Substitutions in a minibinder against an HTH arsR-type domain-containing protein

The target is an HTH arsR-type domain-containing protein from unclassified Chloroflexota.

Target sequence: MDTMNKSTEDEILATLAQQDSMSVLELSESLNLTKADIRYHINKLLENSIIQKIPPETGIRGRPAIRYKVANSYFSHNLVALLNALLSTIPINDDDIWKIAEYYSSLITPEFPQSHISKLNALIIGLNKQNYSARWETQFKGPVIFFSNCPYRQIALNHPIICELDKQVIEVSLNKKISVINTIVLNDTKNCKFQILI

Starting binder, our first baseline: SKKMSKKLQDLFAKAQFLFFDVESELEKAGDNSKEAEKEYKKLLKKLKKTVKEFEEAVKGEPQDDKEQMKEYKKIEKFLEELIKRLQ

Modelled complex:
Amino acid sequence: MDTMNKSTEDEILATLAQQDSMSVLELSESLNLTKADIRYHINKLLENSIIQKIPPETGIRGRPAIRYKVANSYFSHNLVALLNALLSTIPINDDDIWKIAEYYSSLITPEFPQSHISKLNALIIGLNKQNYSARWETQFKGPVIFFSNCPYRQIALNHPIICELDKQVIEVSLNKKISVINTIVLNDTKNCKFQILI
Amino acid sequence: SKKMSKKLQDLFAKAQFLFFDVESELEKAGDNSKEAEKEYKKLLKKLKKTVKEFEEAVKGEPQDDKEQMKEYKKIEKFLEELIKRLQ
Repeated sequence: MDTMNKSTEDEILATLAQQDSMSVLELSESLNLTKADIRYHINKLLENSIIQKIPPETGIRGRPAIRYKVANSYFSHNLVALLNALLSTIPINDDDIWKIAEYYSSLITPEFPQSHISKLNALIIGLNKQNYSARWETQFKGPVIFFSNCPYRQIALNHPIICELDKQVIEVSLNKKISVINTIVLNDTKNCKFQILI
Repeated sequence: SKKMSKKLQDLFAKAQFLFFDVESELEKAGDNSKEAEKEYKKLLKKLKKTVKEFEEAVKGEPQDDKEQMKEYKKIEKFLEELIKRLQ
């Protein structure tokens, strides 16, 4: 009754990590295992959220094979532990936060449009690629940015500086002062809410 | 935040961001920069036009919601005040 071992699933994971995605057939050929063996292990990895399915491309003739990749959450969990260790042991001053915000802003919005409204729209797109579920609307005191998700919740719970980083990413990106109205983590609210000051 | 149409939201947002752009150029013009004065006047003209467009768009909205019309009037007064602050 030892039909499965960690080595086989480790080999599948290692193979998937080297590629963008693979089908059952590709894994079968790469690892010299039957499709039935691959499906058995794939199902176990799916059940544990270690890998994920990629939707087939639309508009392609025939029946495209289902493809699999290592789940983003599988690797990002290890990064959370490392980042918590760093934040718990290394002091971060005000200049450090601003530098981090500048770097992060440049990653999520690599091109800066000229107008403030275009900058805001580009920032929202960049934040949403980072899973913030961001939007904005006008309010009487000025525009307000909402996040419906905190992608760094596990870090922000122990390190409120992450919410300050979010504020400064917005400030750097828009070159405007921001007032934090509330955050999901610190205020236990549905949204993070950032007021752009007029 | 409640029932403002997308068109009105976009015009209101555009006016608020134009205020930021005009404010920035006004600060630069304080150093006797002719380029900044030229840009300030251009942007201020765009802001005034945008506020007029908002006011005209409000006239195209249903007029029977008294609370909504009251909100639009508050916004119009606010936008007029922003223009005054720049002059």

Every structure here is modelled, and every effect on binding is predicted from those models rather than measured.

1. Carrying Q16R+F17N, the binder is predicted to bind far more weakly than the baseline. Both positions lie on its first helix: Q16 hydrogen-bonds to the backbone of target Q139, and F17 nestles among target H116, I117, L120 and P143. The variant cannot be placed reliably, but polar asparagine is plausibly a poor partner for that largely hydrophobic patch.

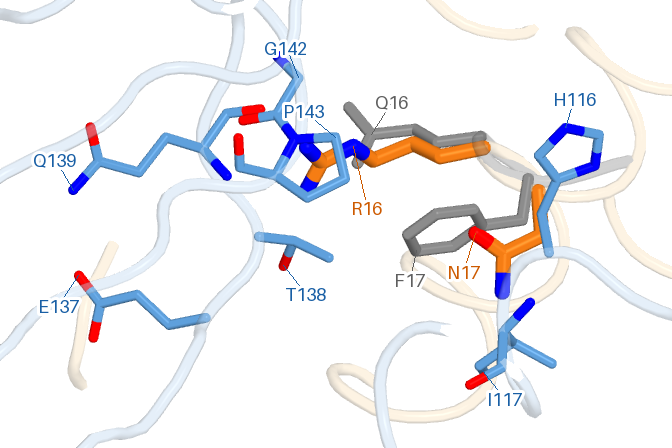
Q16R+F17N is overlaid on the baseline pose near target H116, I117 and Q139, with old side chains gray, new ones orange and target residues blue. These views use one predicted model apiece and draw its polar contacts as dashes; the text follows the consensus of the predictions, so the two can differ.

2. Q16N+F17V is predicted to impair binding, and we keep the baseline. Its placement is uncertain. Both substitutions keep the general chemistry but shorten the side chain, so reach may matter, both to the backbone of target Q139 and into the hydrophobic patch.

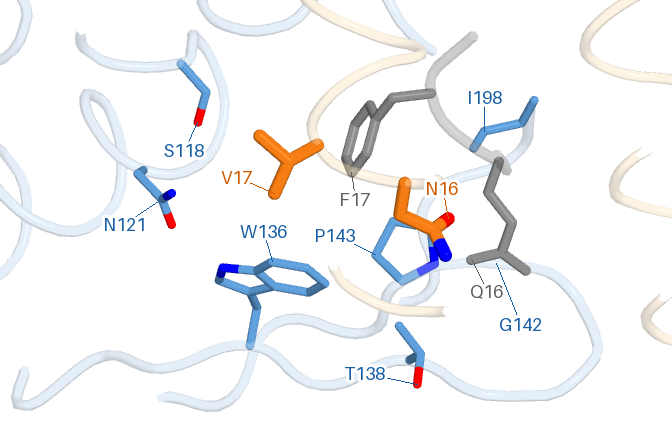
Q16N+F17V appears with target W136, T138, G142 and P143.

3. The F17Y+D21A variant is expected to leave this binder far less able to bind the target. Tyrosine adds a hydroxyl to a ring in mostly nonpolar surroundings, while alanine removes the side chain that hydrogen-bonds to target H116. Either could be costly, and no dependable structure emerges to help us choose.

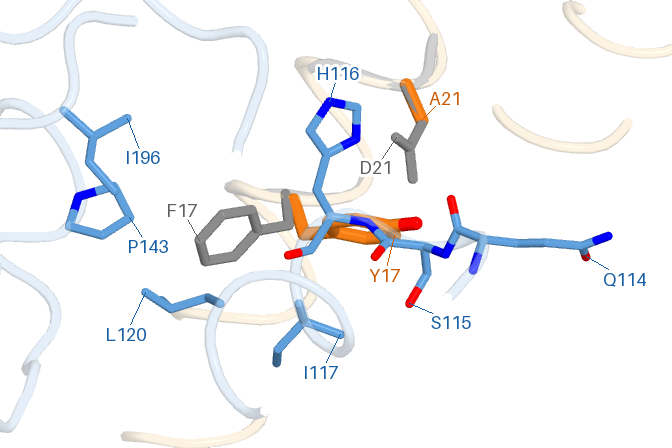
F17Y+D21A is overlaid on the baseline pose beside target H116, I117 and L120.

4. With Q16R+L82F, predicted binding roughly matches the baseline, which we retain. Arginine trades the hydrogen bond to target Q139 for bonds to the backbone of target F140, K141 and I198. On the binder's third helix, L82 only grazes target I198, and F82 finds no lasting contact. Arginine seems acceptable here, which points to F17N as the main problem in the first variant.

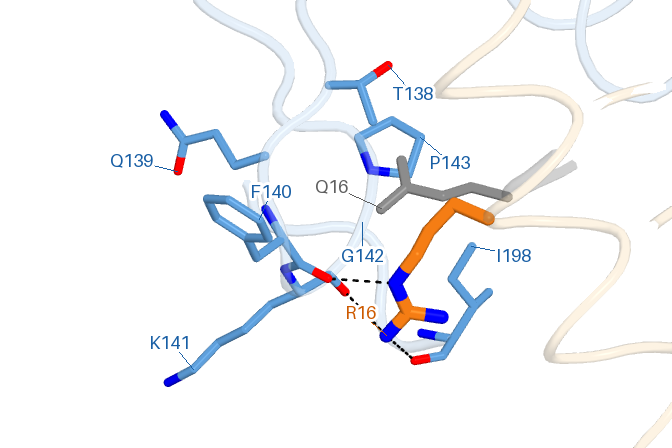
Q16R appears with target F140, K141, G142 and I198.

5. F20Y+I75V is predicted to improve binding, and it becomes the baseline. On the first helix, F20 touches target H116, K176 and I196 through I198, whereas Y20 keeps only I198. On the third, V75 settles against target F140, which I75 merely brushes. Binder Q9 also gains contact with target E137 and a hydrogen bond to the T138 backbone. These gains may outweigh the losses, but we cannot credit either substitution alone.

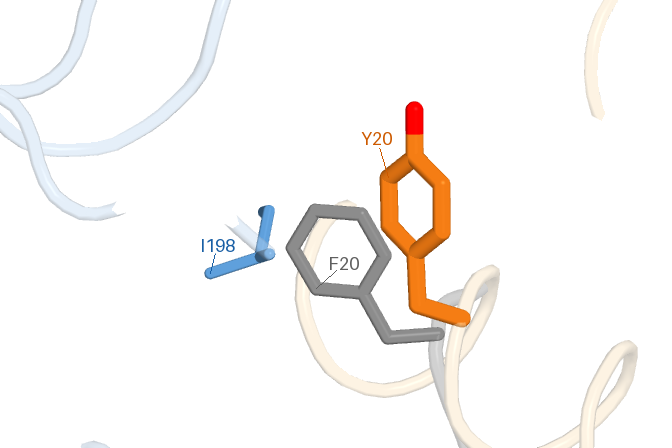
F20Y appears beside target I198, with the earlier binder overlaid on the variant's pose.

6. The D10I+A13W variant is expected to be much less able to bind. On the first helix, D10 hardly reaches the target, but A13 sits directly against target W136 and T138. Tryptophan may simply not fit where a methyl group does, although there is no trustworthy pose to confirm this.

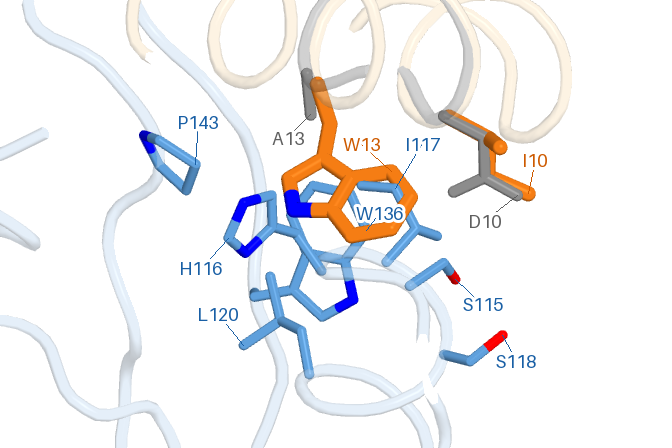
D10I+A13W is overlaid on the baseline pose near target I117, L120 and W136.

7. Carrying Q16I+F17S, the binder forms a far weaker predicted interaction than the baseline, with no clear docking position. Isoleucine's side chain cannot replace the hydrogen bonds from Q16 to target T138 and the backbone of Q139 and F140. Serine, meanwhile, gives up the ring that covers target I117 and P143. Both losses could contribute.

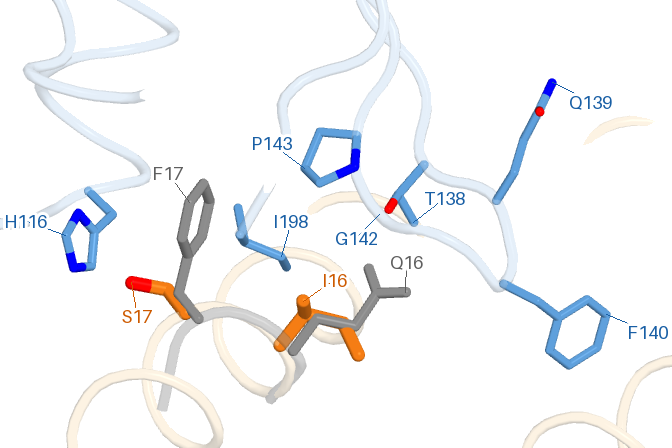
Q16I+F17S is overlaid on the baseline pose near target T138, Q139, F140 and P143.

8. F12Y+F17L is predicted to impair binding severely. F12, on the first helix, lies along target T138, Q139 and F140. The variant's contacts are uncertain, so we can only infer that the added hydroxyl is unwelcome, or that leucine, though hydrophobic, cannot replace the broad, flat ring of F17.

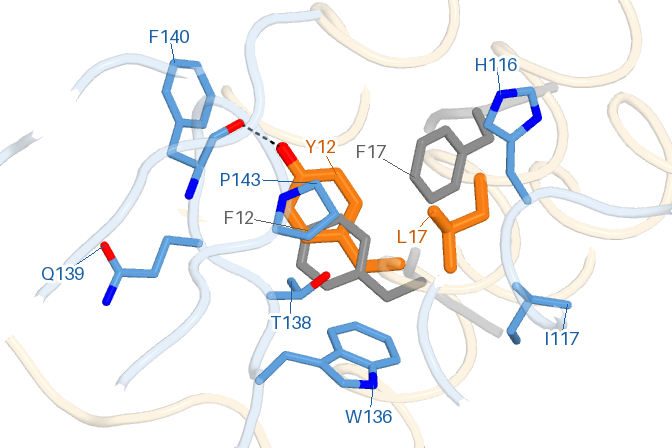
F12Y+F17L appears with target H116, I117, T138 and F140.

9. The D10E+A13Y variant is expected to be far less able to bind, and it finds no convincing pose. Glutamate keeps the charge at a peripheral position, whereas tyrosine puts a large ring where A13 meets target W136 and T138. Crowding is again the likelier explanation.

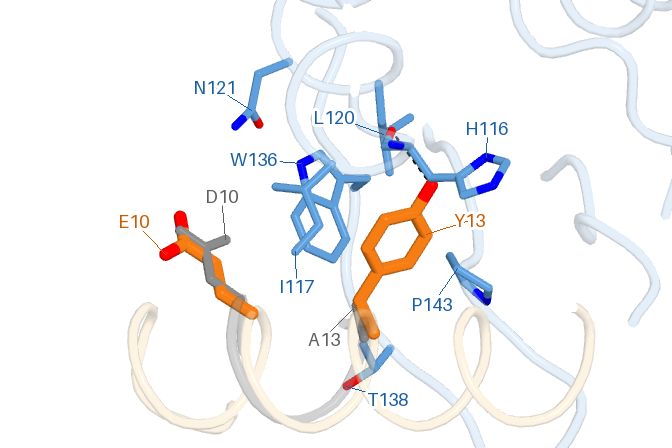
D10E+A13Y appears with target I117, W136 and T138.

10. With K14N+F78Y, the modelled interaction is about as strong as the baseline's, so neither substitution is kept. N14, on the first helix, rests on target I117, which lysine only skims. Y78, on the third, preserves the contact with target F140 and adds a hydrogen bond to its backbone. These extra contacts bring no evident benefit.

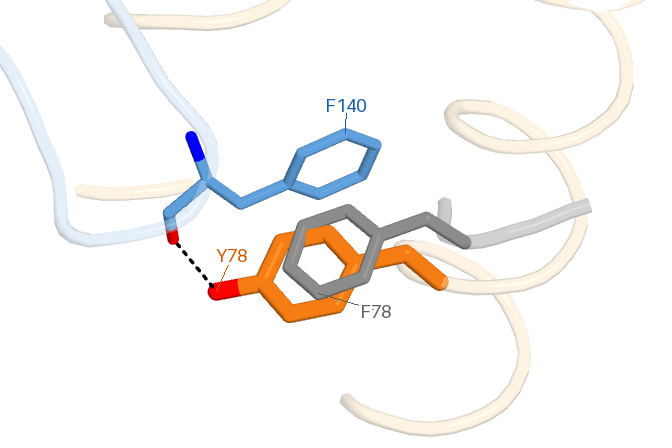
F78Y appears beside target F140.

11. Q9T+E76A is predicted to weaken binding. Binder position 76 has no stable target contact before or after. The shorter T9, however, loses glutamine's contact with target E137 and its hydrogen bond to the T138 backbone. The binder shifts, and despite some new packing, its Q16 loses the bond to target F140. Glutamine's reach may help hold the baseline pose.

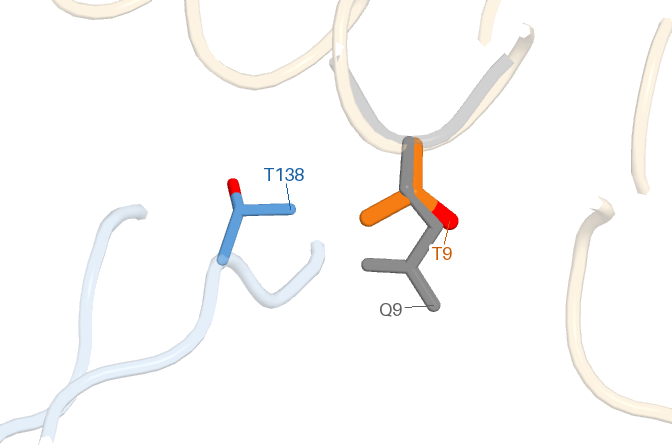
Q9T appears beside target T138, with the baseline overlaid on the variant's pose.

12. The D10I+K74A variant is expected to leave the binder about as able to bind, and the baseline stands. I10 leans on target W136 more than aspartate does, while binder position 74 remains at the fringe of target F140. Since D10I is tolerated here, A13W looks responsible for the sixth variant's decline.

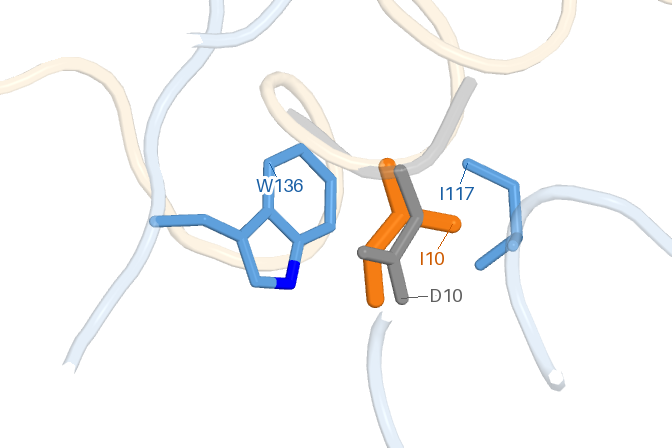
D10I appears with target I117 and W136.

13. Carrying Q9A+K74R, the binder is predicted to hold the target far more weakly, and its position is unresolved. K74R conserves a charge at the edge of target F140. Alanine removes the amide that reaches target E137 and T138, so, as with threonine, we suspect position 9.

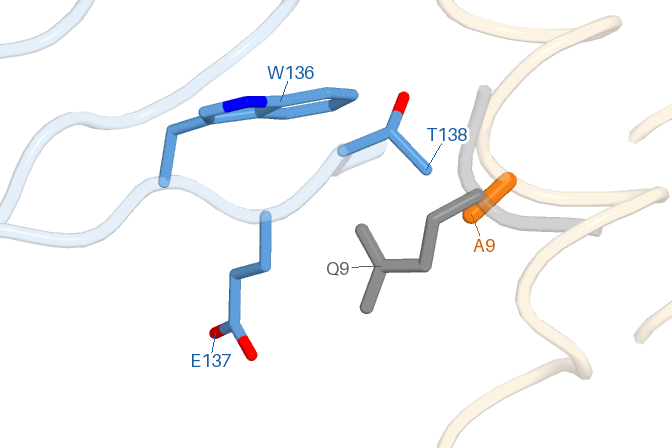
Q9A appears with target W136, E137 and T138.

14. Y20L+F78N is predicted to strengthen binding, and we carry both forward. Where Y20 meets only target I198, leucine also reaches H116 and K176, perhaps fitting better between them. N78 still contacts target F140 without a ring. The pose shifts: binder Q16 gains target P143 and I198, and binder F17 gains target W136. Binder Q9 lets go of target E137 and its bond to T138, so its apparent importance may depend on the pose.

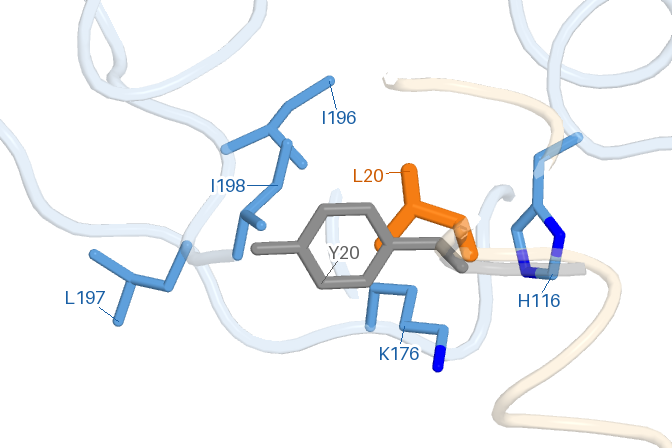
Y20L appears with target H116, K176 and I198, with the earlier binder overlaid on the variant's pose.

15. The L20M+S24T variant is expected to bind about as well as the baseline, which stays. Methionine keeps leucine's partners and adds target P143. One helical turn along, T24 loses serine's hydrogen bond to target K176, and binder L82 and R85 lose hold of target I198. Gains and losses may cancel.

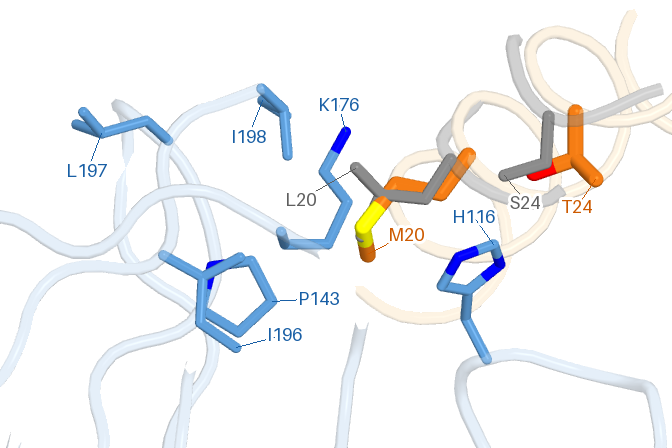
L20M+S24T appears with target H116, P143, K176 and I198.

16. Carrying A13S+L20M, the binder forms a stronger predicted interaction and becomes the baseline. A13 rests against target W136 and T138; serine stays against T138 and hydrogen-bonds to it, adding little bulk. M20 again reaches target P143, although binder S24 loses its bond to target K176. It is tempting to credit serine, but S24T could have masked a benefit from methionine in the previous variant.

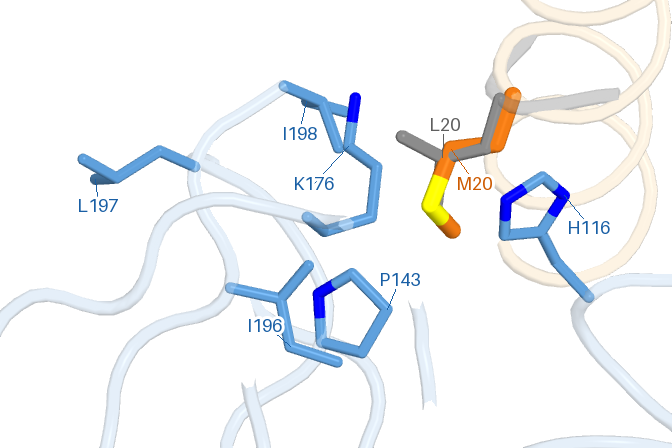
L20M appears with target H116, P143, K176 and I198.

17. Q9L+F17L is predicted to impair binding, so we set it aside. Either residue at position 9 only grazes target T138. L17 keeps target L120 and W136 and gains S118, but loses the ring's contacts with H116, I117 and P143. Binder M20 also slips off target H116. Losing the ring is the likelier cause.

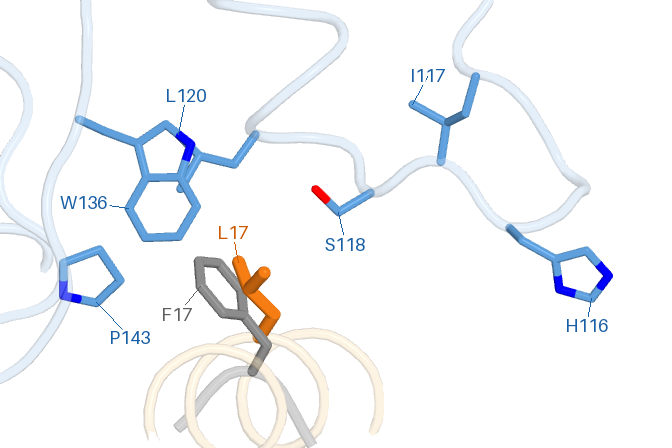
F17L appears with target H116, I117, L120, W136 and P143.

The best design is therefore variant 16, which carries A13S+F20M+I75V+F78N relative to the start. It is predicted to bind far better than the starting binder, and its interface is modelled with confidence.

Final sequence: SKKMSKKLQDLFSKAQFLFMDVESELEKAGDNSKEAEKEYKKLLKKLKKTVKEFEEAVKGEPQDDKEQMKEYKKVEKNLEELIKRLQ

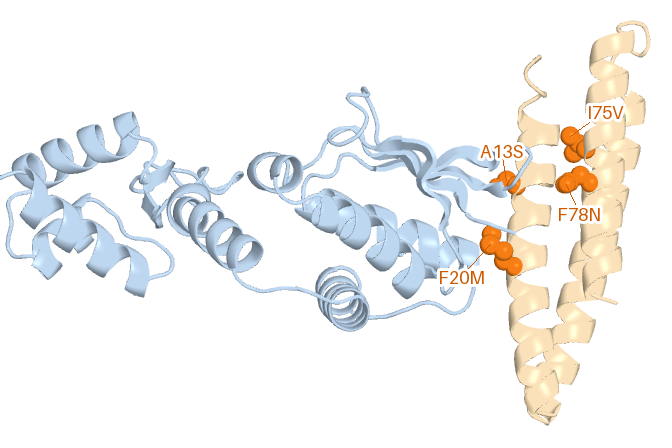
The final complex shows the target in pale blue and the binder in pale orange, with side chains that differ from the start as orange spheres.

So what does this target want? The predictions favor a first helix with phenylalanine at 17, set against target H116, I117, L120, W136 and P143. Beside it, they favor a long hydrogen-bond donor at 16, glutamine or arginine, for the target backbone around F140. Position 13 does best small, with serine able to bond to target T138, and position 20 suits a flexible hydrophobic side chain, methionine or leucine, among target H116, K176 and I198.

Around this center, binder F12, V75 and N78 meet target F140, binder F19 covers target I198, and binder D21 and E23 make polar links to target H116 and K176 respectively, though none of these is tested alone.

The predictions argue against large rings at 13, against shortening Q9 while it bonds to the target, and against replacing F17: every variant that replaces it fares worse, although each also carries another substitution.